# Shaping a nanobody against a Marseillevirus HEPN protein

The target is a HEPN domain-containing protein from an unclassified Marseillevirus, possibly just one domain of it. The binder is a 121-residue nanobody. Every structure and binding effect here is a computed estimate, and none has been measured.

Target: MSEEFLKAAENVQKILDALRHRKENYEKDIPQKEASKMFELSIALNVAKKFLLEHKVKETTFTLMKYNVTAQNINSLVEKEKRPQVSRNYKELSDWLISRNFS

Starting nanobody: QVQLQESGGGLVQPGGSLRLSCAASGRISSSAIASWFRQAPGKEREFVAVAFLSDGDTFYADSVQGRFTVSRDDAKNTVYLQMNSLKPEDTAVYYCAILQRESRSKSRTYWGQGTQVTVSA

Predicted complex (target, then binder):
Amino acid sequence: MSEEFLKAAENVQKILDALRHRKENYEKDIPQKEASKMFELSIALNVAKKFLLEHKVKETTFTLMKYNVTAQNINSLVEKEKRPQVSRNYKELSDWLISRNFS
Amino acid sequence: QVQLQESGGGLVQPGGSLRLSCAASGRISSSAIASWFRQAPGKEREFVAVAFLSDGDTFYADSVQGRFTVSRDDAKNTVYLQMNSLKPEDTAVYYCAILQRESRSKSRTYWGQGTQVTVSA
Repeated sequence: MSEEFLKAAENVQKILDALRHRKENYEKDIPQKEASKMFELSIALNVAKKFLLEHKVKETTFTLMKYNVTAQNINSLVEKEKRPQVSRNYKELSDWLISRNFS
Repeated sequence: QVQLQESGGGLVQPGGSLRLSCAASGRISSSAIASWFRQAPGKEREFVAVAFLSDGDTFYADSVQGRFTVSRDDAKNTVYLQMNSLKPEDTAVYYCAILQRESRSKSRTYWGQGTQVTVSA
């Protein structure tokens, strides 16, 4: 039962890890505008993860909508080699959220 | 296929009210997720509000909380955005979007064309 929520939270964490990897490896090379977006998306993803661990599906969906957390926006900020994994993580999360909201 | 048409935009003074309508050409699912977004000139599109039609739960952006209300009229196949206490910073093109299940494994988001709201003295 809570295994689905833990898996959804894991998908969020892997996206966060990709953002952190970009920041840690390229901090001085990241334009200020992109760094601000990375910070904002990281906060939104952490809030979404908290809601997932609390089993709050609608609040998770609302958070992603509010902060415009999309595969496109995330992938514009992560390293190219991380994008296939990020896309899979986001697709899994998004598909699961849609299924739960319609259940 | 569902086609969405927004209406109700216009010019209003600060402190005024408007009600936006999002009329659907096809049936809106009873479990659809209806939302409103807006885009001001030179800015990125931003989230305004969402309603989960299955149980009526609603959520709002911080900048509009307490001033805007999403509702619907099932008989008219229409979703509304009531905007009260309008401010100049609410000036934008407002878009509705409806996410609904098309089949057992397929869902789709439909977007309207947008309606202009201008809040000016």

The site is mostly helical, with the target's K58, E59, T61, F62, M65 and K66 in one stretch and I98, S99, N101 and F102 in another. The nanobody meets it with its framework and its binding loops, CDR1 to CDR3. Numbering is sequential along each chain, with no antibody scheme. Replacements are always in the binder, and each mutant is built on and compared with the working design, the best so far.

## Mutant 1

Q: What does D57->Y do in CDR2?

A: Predicted binding is much weaker. D57 lies against the target's K58 and forms a salt bridge with it, while the mutant has no reliable pose. Tyrosine's bulk, its lack of charge, or both may be responsible.

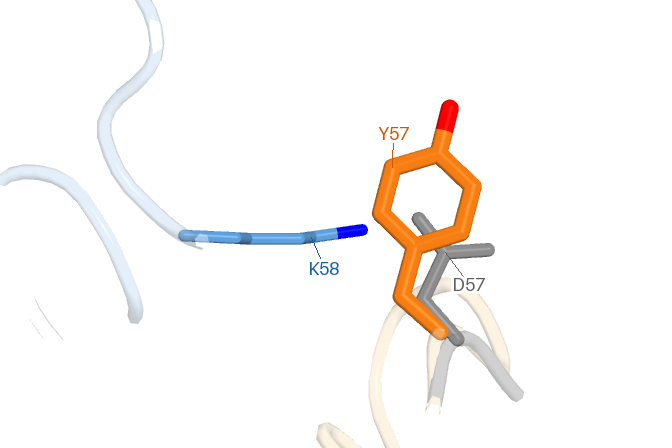
D57->Y overlaid on the earlier pose near K58, with the old side chain gray, the new one orange and target residues blue. Each close-up shows one of several predicted models, with close polar atoms joined by dashes; only those that persist from model to model count as bonds in the text.

## Mutant 2

Q: How does S35->E/D57->S fare?

A: Predicted affinity is far lower. S35 in CDR1 only grazes the target's M65, a greasy neighbor for glutamate, and serine cannot keep D57's salt bridge. Either could explain why no dependable pose emerges.

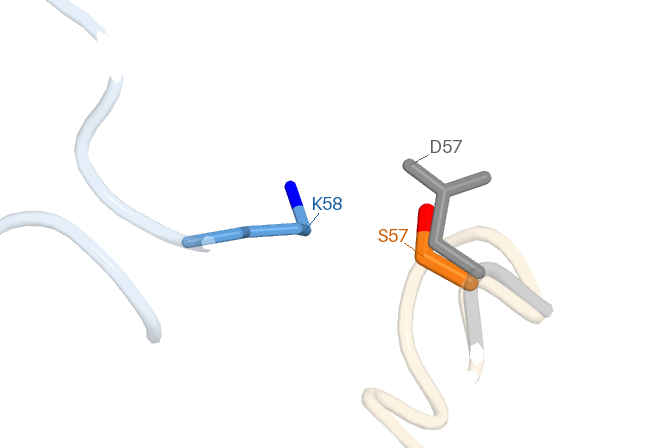
D57->S beside the target's K58.

## Mutant 3

Q: What about D57->Y/F59->L, both in CDR2?

A: This gives much weaker predicted binding. F59 spans the target's K58, E59 and F62, and the mutant's placement is uncertain. Since D57->Y does badly alone, we learn little about leucine.

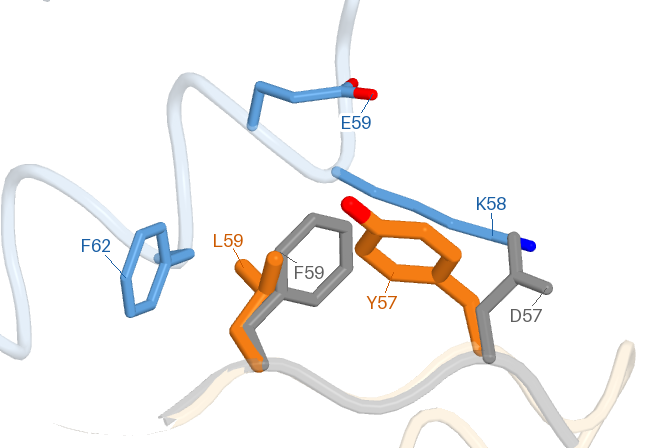
D57->Y/F59->L overlaid on the earlier pose by the target's K58, E59 and F62.

## Mutant 4

Q: And R101->Y in CDR3?

A: Predicted affinity drops sharply. R101 rests on the target's F102, but with tyrosine the complex is no longer modelled reliably. Arginine's flexible reach or its charge may matter here.

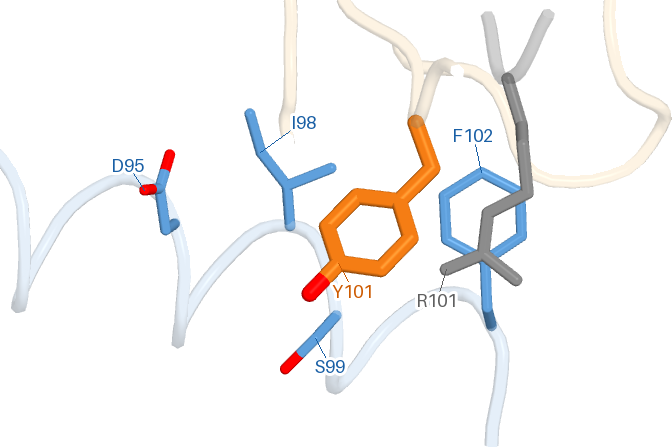
R101->Y near the target's D95, I98, S99 and F102.

## Mutant 5

Q: What follows from D57->L/S105->D?

A: Binding is predicted to be weaker, and the pose is uncertain. Leucine cannot form a salt bridge with the target's K58, while S105 in CDR3 has no consistent contact to lose. Their effects cannot be separated.

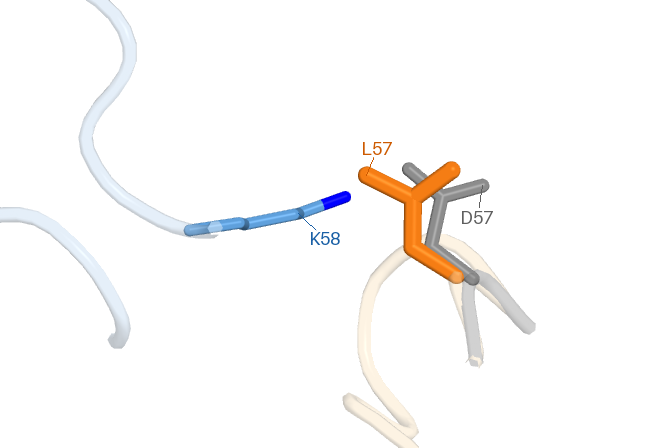
D57->L overlaid on the earlier pose at the target's K58.

## Mutant 6

Q: What does S107->R do in CDR3?

A: It leaves predicted binding far weaker, with no trustworthy pose. S107 just brushes the target's I98 and F102, and a charged side chain probably suits that hydrophobic patch poorly.

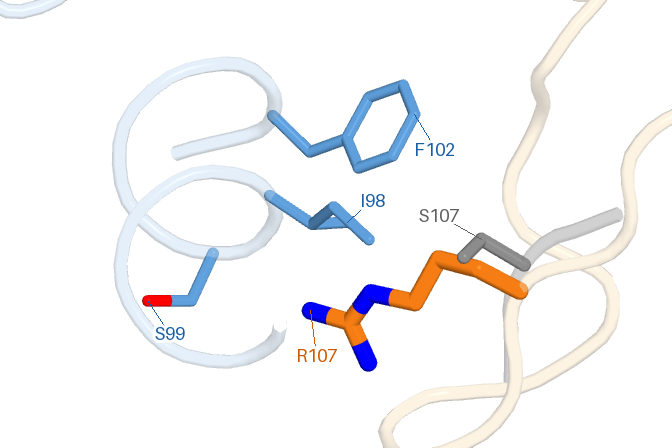
S107->R facing the target's I98, S99 and F102.

## Mutant 7

Q: How does A32->V in CDR1 compare?

A: Predicted affinity is much lower. A32 makes glancing contact with the target's F102, and the valine mutant finds no settled position. Perhaps there is no room for a branched side chain.

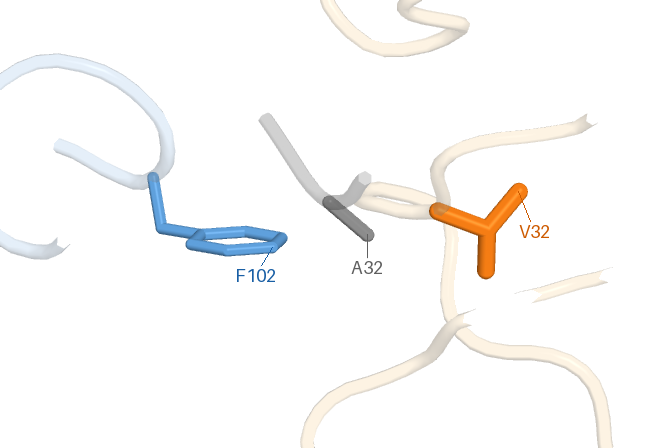
A32->V next to the target's F102.

## Mutant 8

Q: What happens with S35->T in CDR1?

A: Predicted binding weakens, and the pose becomes doubtful. Threonine keeps serine's hydroxyl and adds a methyl group near the target's M65. Crowding is possible, but the contacts do not establish it.

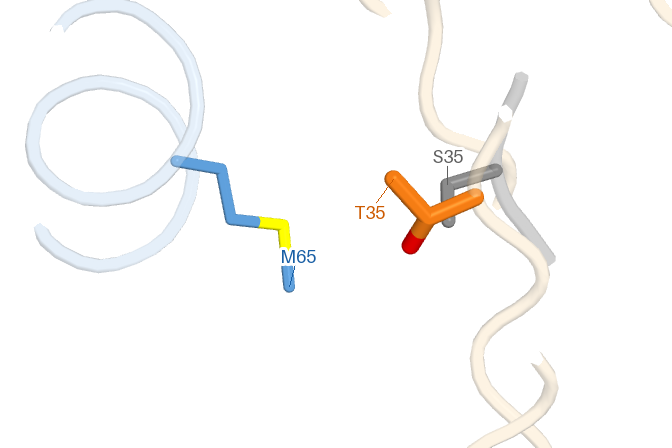
S35->T beside the target's M65.

## Mutant 9

Q: What about S107->Y in CDR3?

A: Predicted binding is stronger, and this becomes the working design. Where serine only skims the target's I98 and F102, tyrosine presses against both, although R101 loses its packing on F102. An aromatic ring plausibly covers this patch in a way neither serine nor arginine can.

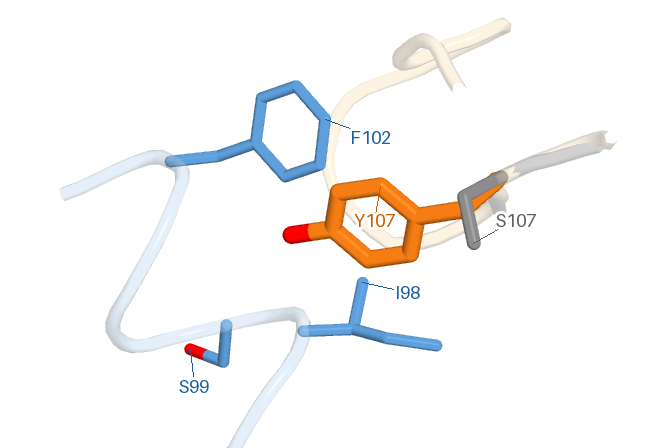
S107->Y with the target's I98, S99 and F102.

## Mutant 10

Q: How does D57->P/L99->F fare?

A: Predicted affinity falls steeply, and no reliable pose remains. Proline removes the salt bridge to the target's K58 and constrains CDR2. Phenylalanine enlarges a CDR3 residue already nestled against the target's I98 and F102. Either might be at fault.

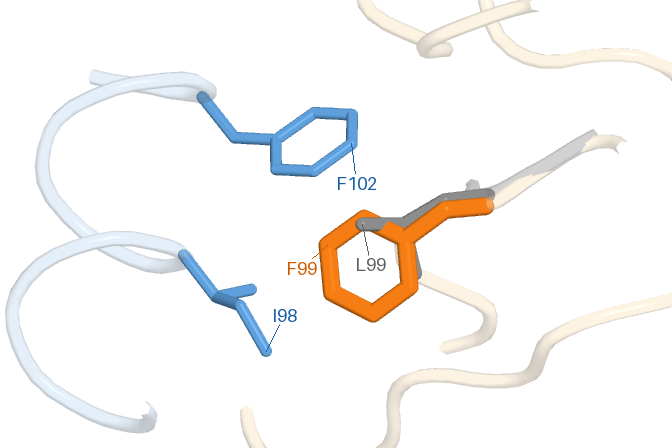
L99->F overlaid on the earlier pose by the target's I98 and F102.

## Mutant 11

Q: And I33->L/L99->F, in CDR1 and CDR3?

A: Modelled binding is much weaker. In the working design I33 touches the target's N101 and F102, whereas leucine keeps only F102. F99 meets the target's I98 and F102 just as L99 does. The lost contact may contribute, but it hardly explains so large a drop.

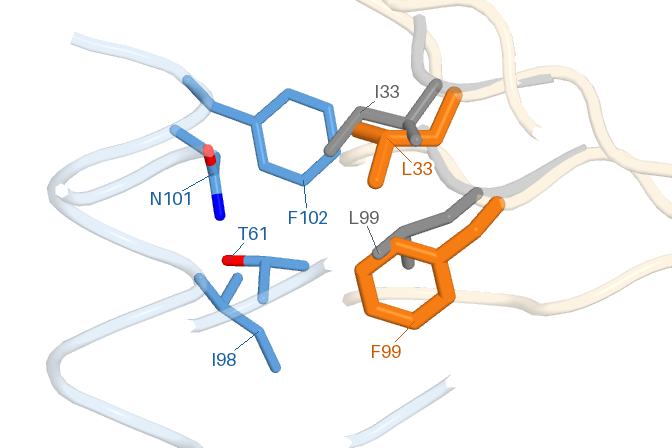
I33->L/L99->F among the target's T61, I98, N101 and F102.

## Mutant 12

Q: What does S31->E/D57->L bring?

A: Predicted affinity is higher, so both replacements are carried forward. E31 in CDR1 grazes the target's F102, as serine does. L57 still lies along the target's K58, without the salt bridge. Elsewhere, Y107 gains the target's S99 and F52 loses the target's N101.

These contacts do not clearly explain the gain. D57->L also appears in mutant 5, with a different partner and before Y107, so context seems to matter. The salt bridge is evidently dispensable here.

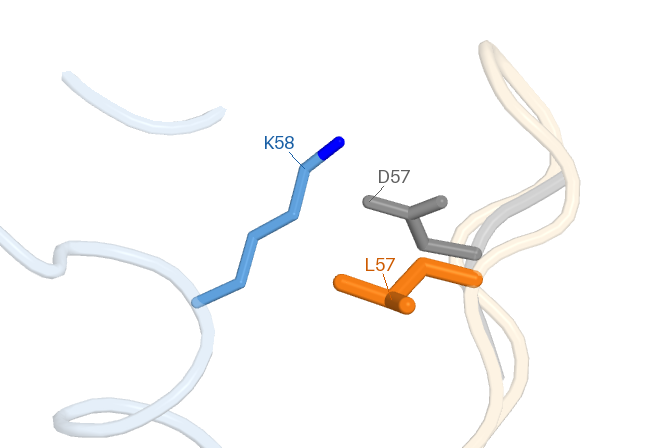
D57->L against the target's K58.

## Mutant 13

Q: What comes of D55->K/R101->H?

A: Predicted binding is far weaker, with an uncertain pose. D55 in CDR2 forms a salt bridge with the target's K58, which lysine would repel. R101 by now packs against the target's F102 again and hydrogen-bonds to its backbone, a reach histidine may lack. Both explanations remain possible.

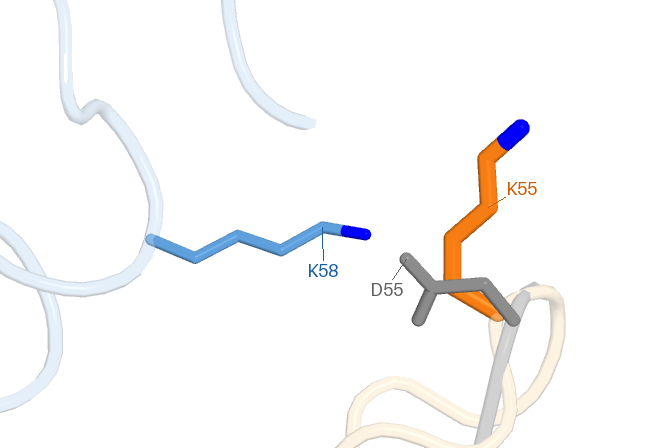
D55->K overlaid on the earlier pose near the target's K58.

## Mutant 14

Q: How does F59->A/R101->V compare?

A: The result is much lower predicted affinity and no dependable pose. Alanine removes the ring covering the target's K58, E59 and F62. Valine's side chain cannot supply R101's hydrogen bond to the target's F102. Either loss could be costly.

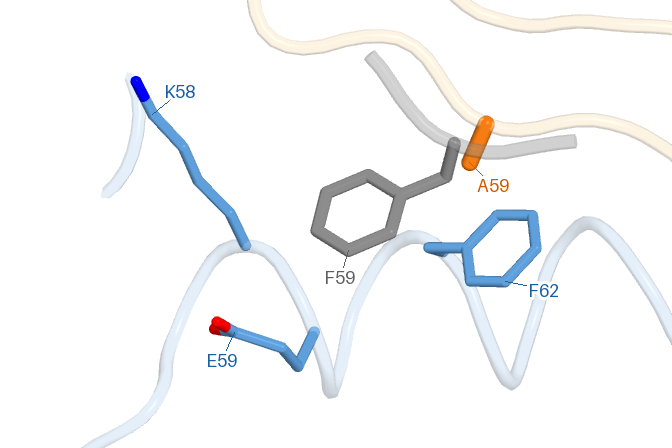
F59->A opposite the target's K58, E59 and F62.

## Mutant 15

Q: What does F52->W/L57->E do in CDR2?

A: Predicted binding is much stronger, making this the working design. W52 keeps phenylalanine's contacts with the target's K58 and T61, and adds packing and a hydrogen bond with the target's N101. Tryptophan's broader ring and its NH group suit both roles.

E57 retains contact with the target's K58 and restores the salt bridge, though it sits near the like-charged target residue E59. The framework's E44 loses its salt bridge to the target's K37. Neither replacement can be credited alone.

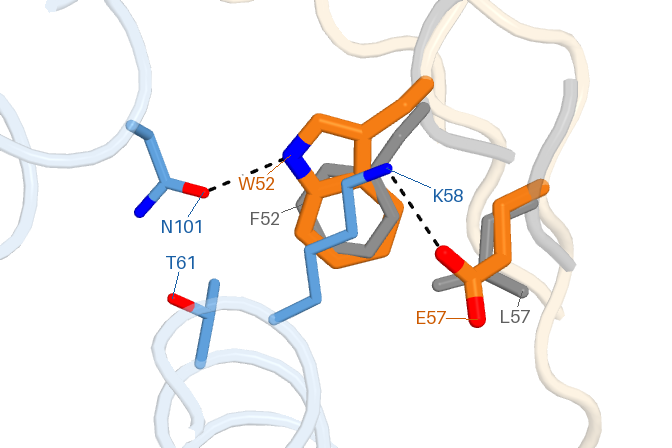
F52->W/L57->E with the target's K58, T61 and N101.

## Mutant 16

Q: What about E57->D in CDR2?

A: Predicted affinity is essentially unchanged, so E57 stays. Aspartate keeps the packing and salt bridge with the target's K58 and avoids the close approach to its E59. That like-charge encounter apparently costs little.

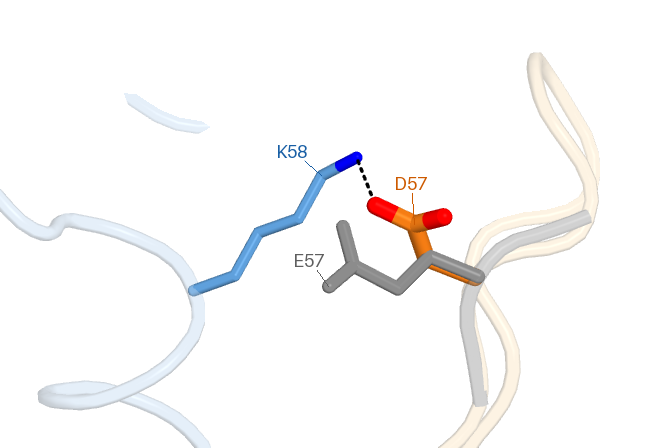
E57->D beside the target's K58.

## Mutant 17

Q: How does W52->L in CDR2 fare?

A: Predicted binding is much weaker, and the pose is unreliable. Leucine cannot hydrogen-bond to the target's N101 as W52 does, and offers less surface to the target's K58 and T61. Since phenylalanine also supports a pose, an aromatic ring probably matters here.

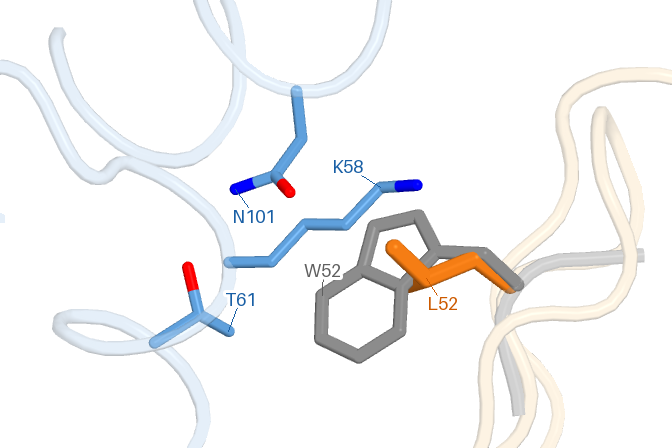
W52->L overlaid on the earlier pose by the target's K58, T61 and N101.

## What this target wants

The best design overall is mutant 15, carrying S31->E/F52->W/D57->E/S107->Y. Its interface is confidently modelled, and its predicted binding is much stronger than the starting nanobody's.

Final nanobody: QVQLQESGGGLVQPGGSLRLSCAASGRISSEAIASWFRQAPGKEREFVAVAWLSDGETFYADSVQGRFTVSRDDAKNTVYLQMNSLKPEDTAVYYCAILQRESRSKYRTYWGQGTQVTVSA

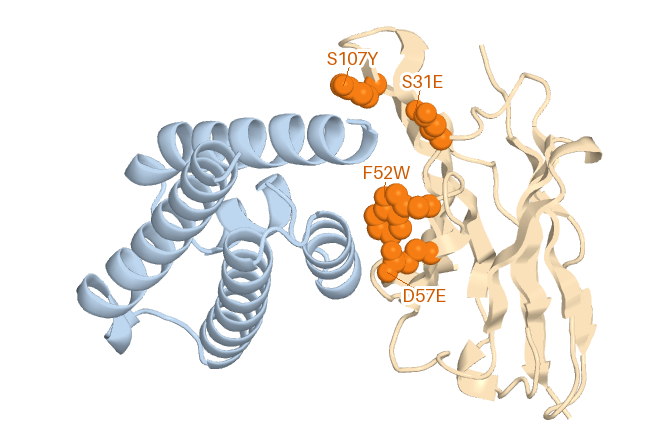
The final complex, with the target pale blue, the binder pale orange and side chains that differ from the start as orange spheres.

Around the target's K58, the predictions favor aromatic packing flanked by acids. The binder's W52 and F59 supply the rings, with W52 also hydrogen-bonding to the target's N101. D55 and either glutamate or aspartate at 57 supply the charge, although leucine at 57 is tolerated in one setting.

Around the target's I98 and F102, they favor hydrophobic cover from the binder's Y107, L99 and I33, with R101 reaching the backbone of F102. The binder's F47 and V50 cover the target's M65, D62 pairs with the target's K66, and E44 hydrogen-bonds to the target's N68, though none of these four positions is varied.

The predictions argue against valine at binder position 32, threonine at 35, leucine at 52, tyrosine at 57 or 101, and arginine at 107. Shrinking F59, enlarging L99, swapping I33 for leucine and reversing D55's charge also look risky, but those replacements appear only in pairs.